# Fitting a minibinder to a YdhG-like domain

How can a helical binder cover exposed aromatic side chains while also accommodating the charges around them? That is the problem posed by this site on a YdhG-like domain-containing protein from Micrococcales, where a patch of strands is bordered by loops rich in polar residues. The structures and effects below come from a structural model: they are plausible predictions that no experiment has checked.

Target sequence: MTSTVDLYLDNLPDPWSRHTAEAVIIMIRESGALGEFIKWGSPYFSVNGRAVVKIHAAHDWIDVFFYRGSELRDPNELLGSEGKSSMRRVQIFRDQSVPDGVQDLIHQAIVHAERSGHSRDHE

Starting binder, 66 residues: SEEDEEKMFDLFMKYAYKLKGLPNKIRDKNTELLLKFFNDNVDSYKTVADFAAAAKKFYDKLIAQA

In silico complex, binder last:
């Protein structure tokens, strides 16, 4: 079964970008059952209607954005932004593979979103 | 709020998408400038609408320089 995210991967023209984005998406899919969407030409992934992770393909790197990245444990110091928002990213440059620890960040992000999205918050 | 930050980040992604068609290095540079604008200004405006107006002006300036 082909998703819109799978079509996005097929349409990335650069083999490195396609391979790297695919590796991250596999990690996401292995970590939980997330909603998968394309918005503004890039995939994002949600839990209970809450955005968790977004992938953006630049020419010279891949961004893995974590919407609540400021809340994640990051022992490998992969999250590079210290901005005013909760948004953080892992930036994977063209001469790199996906760094160790990205899957753990994804797992943490999904767990946090699942807790926040339970139905008791809707009453 | 978390919802407001998500909407503001979505505006960043919207404008990053609109850079499609620029040469690769210029597109990457301007994408980073847009992300910097978001990171610097997420709490600079009272409403998402005010942020959106400022983001549009910033984007228009970037495009005028290209």

Each variant is built from, and compared with, the parent sequence, meaning the best design up to that point. Replacements are always in the binder.

## 1. What does E5L do in the first helix?

E5L leaves predicted binding about the same. Leucine still rests against target S85, but cannot make the glutamate's hydrogen bonds to the side chain and backbone of target S86. Those bonds appear dispensable, and the parent sequence stays.

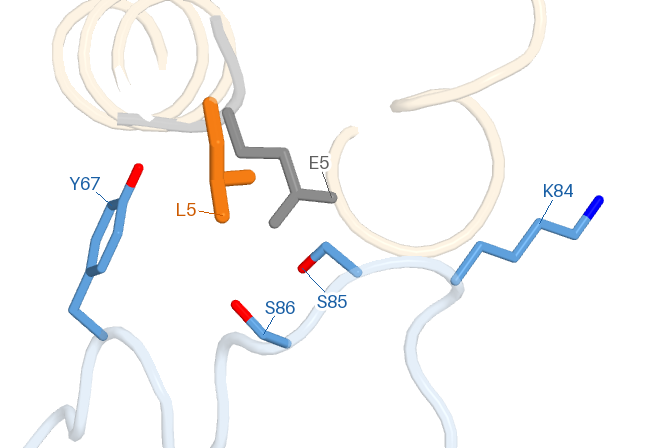
E5L with target Y67, K84, S85 and S86, showing the old side chain in gray, the new one in orange and the target's residues in blue. These views use one predicted model apiece and draw its polar contacts as dashes; the text counts only contacts that most of the models share.

## 2. How does Y17T fare further along that helix?

Y17T is predicted to bind more weakly and is dropped. The tyrosine ring lies across target W40 and G41, whereas threonine offers only a hydrogen bond to the W40 backbone. A small polar group seems a poor substitute for broad ring contact.

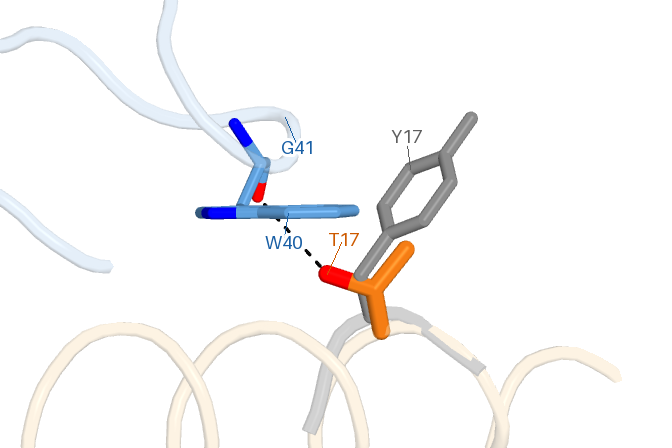
Y17T beside target W40 and G41.

## 3. What comes of E2M + V42E?

Together, E2M + V42E are computed to be roughly neutral, so neither is kept. Near the binder's N-terminus, methionine gives up salt bridges to target R50 and R68, though it still touches R68 and its backbone hydrogen-bonds to target Y67. In the binder's loop, E42 loses valine's contact with target K84 but adds hydrogen bonds to target S85. Either both changes are mild or they cancel.

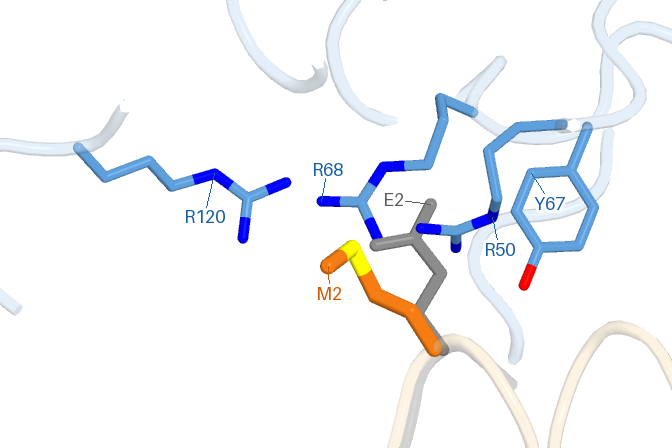
E2M with target R50, Y67, R68 and R120.

## 4. What happens with E5D + E32Y?

Predicted binding hardly moves with E5D + E32Y, and the parent sequence is retained. The shorter D5 loses its hold on target S85 and S86. In the second helix, Y32 merely grazes target W61 and forfeits the salt bridge to target R89. It also removes a negative charge near target D63, which may offset that loss.

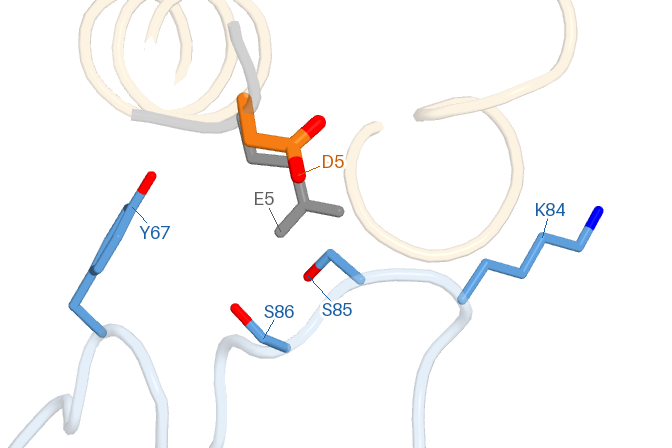
E5D with target Y67, K84, S85 and S86.

## 5. What is the effect of D43N in the loop?

D43N makes no appreciable difference to computed binding and is not adopted. Aspartate lies against target K84 and pairs with its charge, while asparagine hydrogen-bonds to its backbone instead. A neutral polar group apparently serves about as well here.

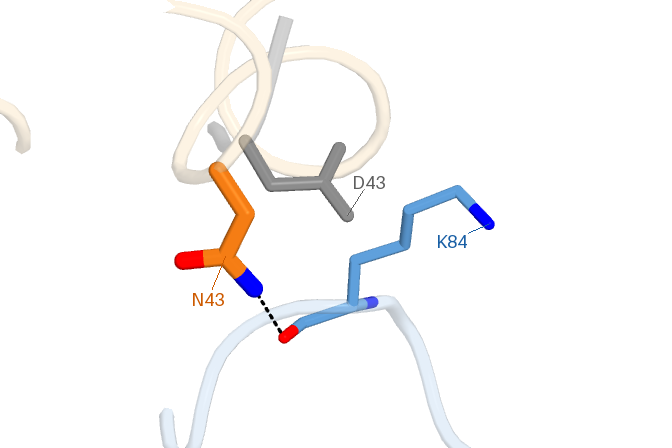
D43N beside target K84.

## 6. How does the binder respond to K14N + D28M?

K14N + D28M is computed to be unfavorable, and both are discarded. N14, in the first helix, touches target W40 as the lysine did. In the second helix, M28 lies against target D60 and W61 but loses aspartate's contacts with target A58 and H59, including a hydrogen bond to the H59 backbone. Position 28 is the likelier cause, though this pair cannot establish that.

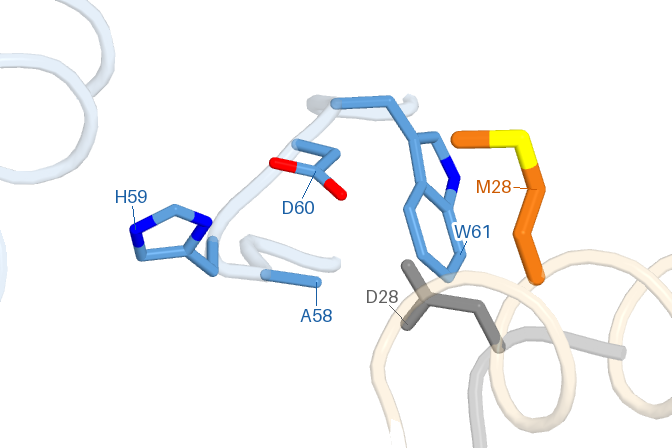
D28M with target A58, H59, D60 and W61.

## 7. What does F9L change?

With F9L, the binder is predicted to bind more weakly, so F9 stays. This ring in the first helix nestles among target F65, Y67 and M87. Leucine keeps the latter two but no longer reaches F65, suggesting that shape and reach matter as well as hydrophobicity.

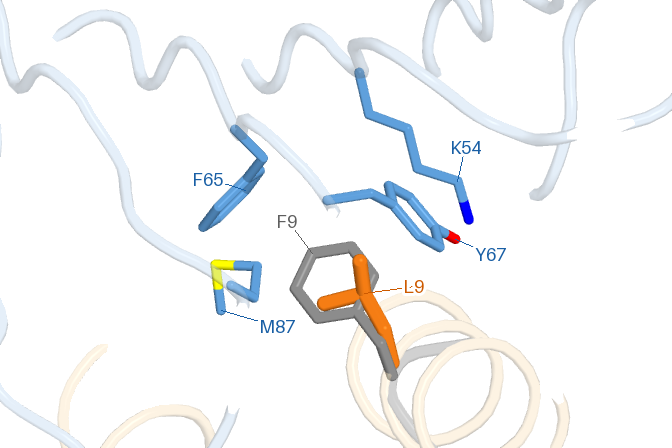
F9L with target K54, F65, Y67 and M87.

## 8. Where does D10E leave the design?

D10E is computed to be about even with the parent sequence, which remains in place. From the first helix, aspartate forms a salt bridge with target K39 and a hydrogen bond with target W40. The longer glutamate trades these for a salt bridge to target K54, apparently a fair exchange.

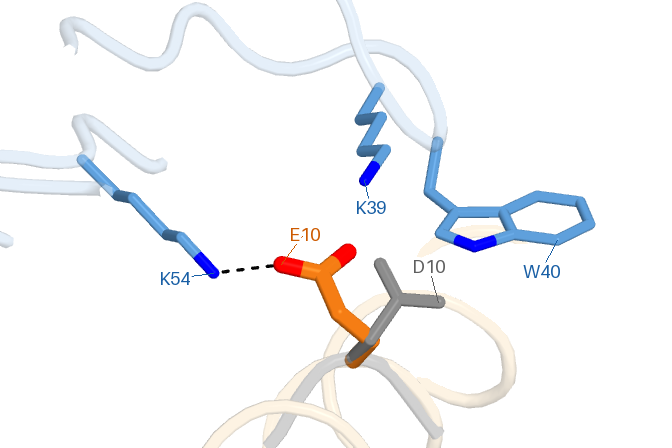
D10E with target K39, W40 and K54.

## 9. What follows from F12H + Y17M?

Weaker binding is predicted for F12H + Y17M, and the pair is set aside. In the first helix, the more polar H12 loses phenylalanine's contact with target F65. M17 still touches target W40 but, like threonine earlier, misses target G41. Either loss of ring contact could be responsible.

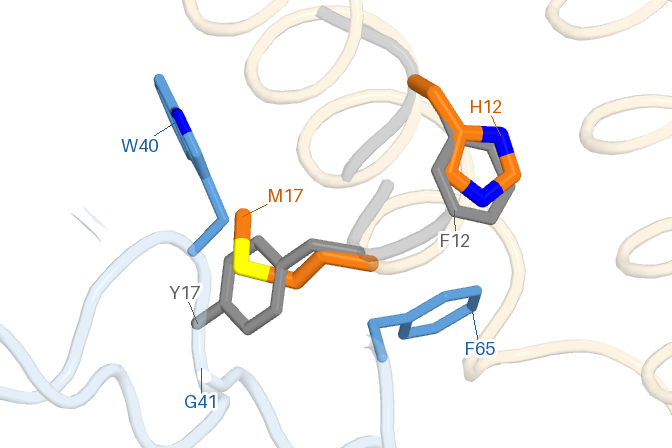
F12H + Y17M with target W40, G41 and F65.

## 10. How does D28I play out?

D28I is computed to be strongly unfavorable and is not kept. Isoleucine cannot hydrogen-bond to the target H59 backbone and settles against target W61 and F93 instead. The whole binder shifts: its M13 and Y17 leave target W40, and Y17 moves to target H56 and D63. Together with the methionine variant, this suggests that D28's polar contact helps hold the binder in register, despite the nearby negative charge of target D60.

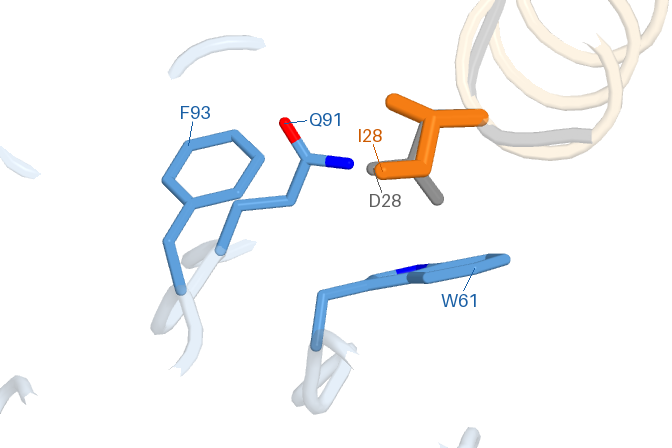
D28I with target W61, Q91 and F93, the old binder being overlaid on the new pose.

## 11. What does E6D do in the first helix?

The E6D variant is predicted to bind more tightly and becomes the parent sequence. Aspartate keeps the glutamate's contact with target Y67 and adds a salt bridge to target R68. Since the charge is unchanged, the gain probably comes from the shorter side chain placing its carboxylate better.

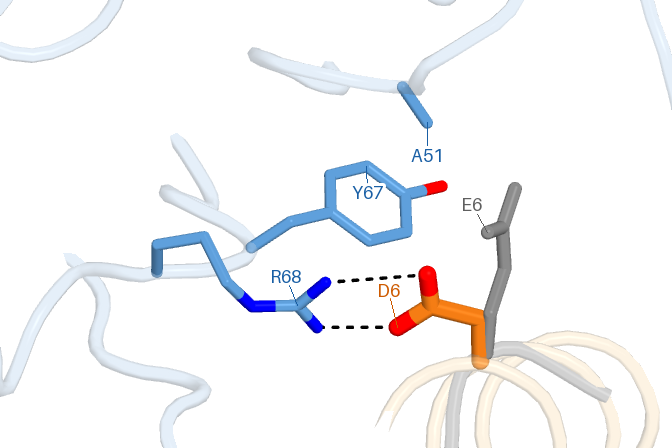
E6D with target A51, Y67 and R68.

## 12. How does F9A compare?

F9A is computed to be unfavorable, leaving the parent sequence unchanged. Alanine retains contact with target M87, and its backbone hydrogen-bonds to target K54, but it reaches neither F65 nor Y67 on the target. As with leucine, the smaller side chain probably leaves this hydrophobic patch underfilled.

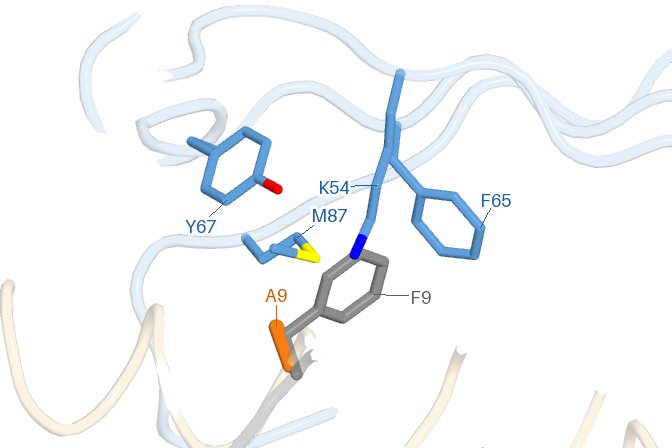
F9A with target K54, F65, Y67 and M87.

## 13. What is the result of D6S?

D6S weakens predicted binding, so D6 is retained. Serine only brushes target Y67 and has no charge to pair with target R68. Being short and polar is apparently not enough at this position.

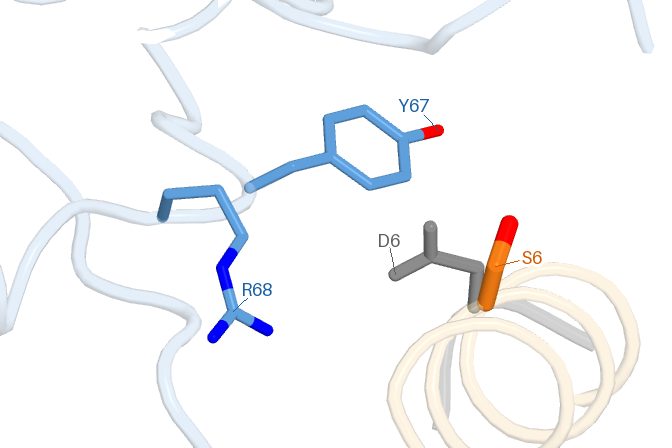
D6S beside target Y67 and R68.

## 14. What happens with F9Y?

The F9Y variant is predicted to bind much more weakly and is dropped. Tyrosine keeps the ring's contacts with target F65, Y67 and M87 and also touches target K54. However, binder F12 loses target F65, and binder M13 loses target H56. The added hydroxyl may crowd its neighbors or be costly to bury, although the contacts alone do not explain so large a penalty.

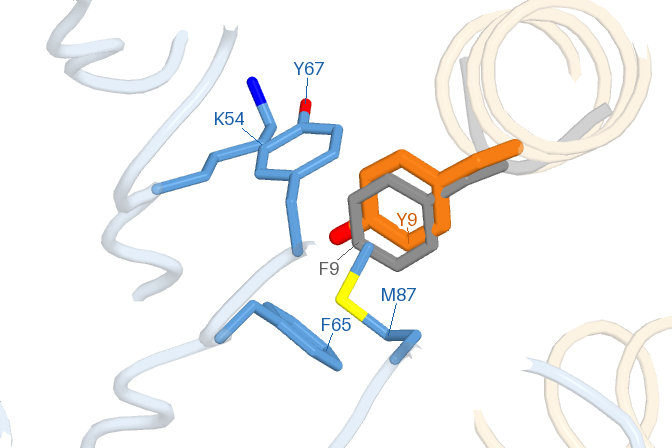
F9Y with target K54, F65, Y67 and M87.

## 15. What comes of D6E + R27K?

D6E + R27K is computed to be unfavorable, and neither is carried forward. Restoring glutamate preserves contact with target Y67 but breaks the salt bridge to target R68. In the second helix, K27 loses arginine's glancing contact with target H59. The earlier single replacement at position 6 points to D6E as the likely cause, though R27K may contribute.

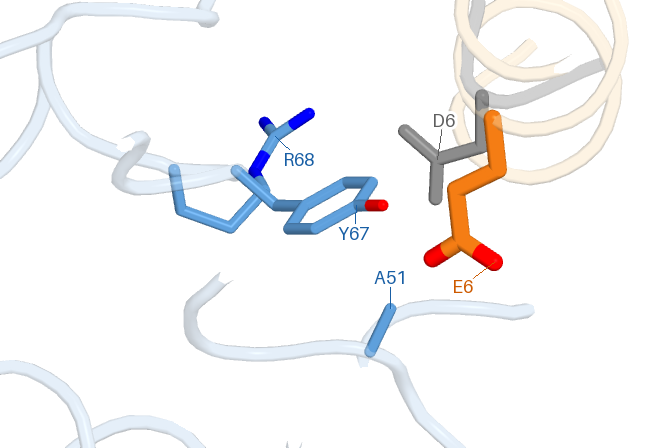
D6E with target A51, Y67 and R68.

## 16. How does Y15H + F58L fare?

Y15H + F58L is computed to be favorable, and both enter the parent sequence. Neither position, in the first and third helices respectively, makes lasting contact with the target before or after. Elsewhere, binder F38 gains contact with target M87, while binder D10 loses target K39. These shifts do not explain the gain. The helices may settle differently against one another, but neither replacement can be credited alone.

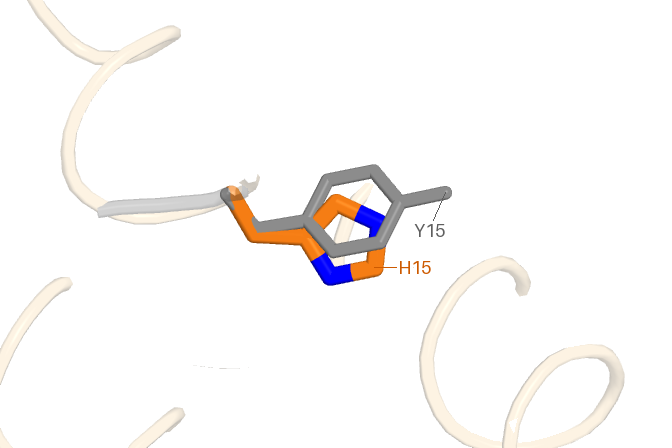
Y15H, with no target residue close enough to be drawn.

## What this target wants from a binder

The best design carries E6D + Y15H + F58L. It is predicted to bind much more tightly than the starting binder, and its interface is modelled with confidence.

Final binder: SEEDEDKMFDLFMKHAYKLKGLPNKIRDKNTELLLKFFNDNVDSYKTVADFAAAAKKLYDKLIAQA

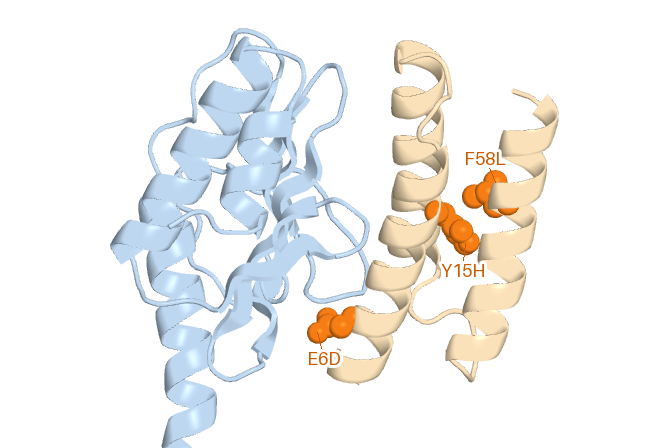
The final complex, with the target in pale blue, the binder in pale orange and the side chains that differ from the start as orange spheres.

The predictions favor a close-fitting hydrophobic center. Binder position 9 prefers phenylalanine against target F65, Y67 and M87, and Y17 is favored over target W40 and G41. Binder F12, M13, L35 and F38 extend this surface in the model, though none was replaced on its own.

Around that center, the predictions favor two well-placed aspartates. Binder D6 pairs with target R68, and binder D28 hydrogen-bonds to the target backbone at H59 and, in the final design, D60. Binder positions 5, 10 and 43 tolerate the replacements tried, while 2, 32 and 42 appear tolerant only on the evidence of paired changes. Positions away from the interface can also matter.

The model argues against a smaller side chain or an added hydroxyl at binder position 9, giving up the ring at 17, a hydrophobic residue at 28, and lengthening or neutralizing the acid at 6.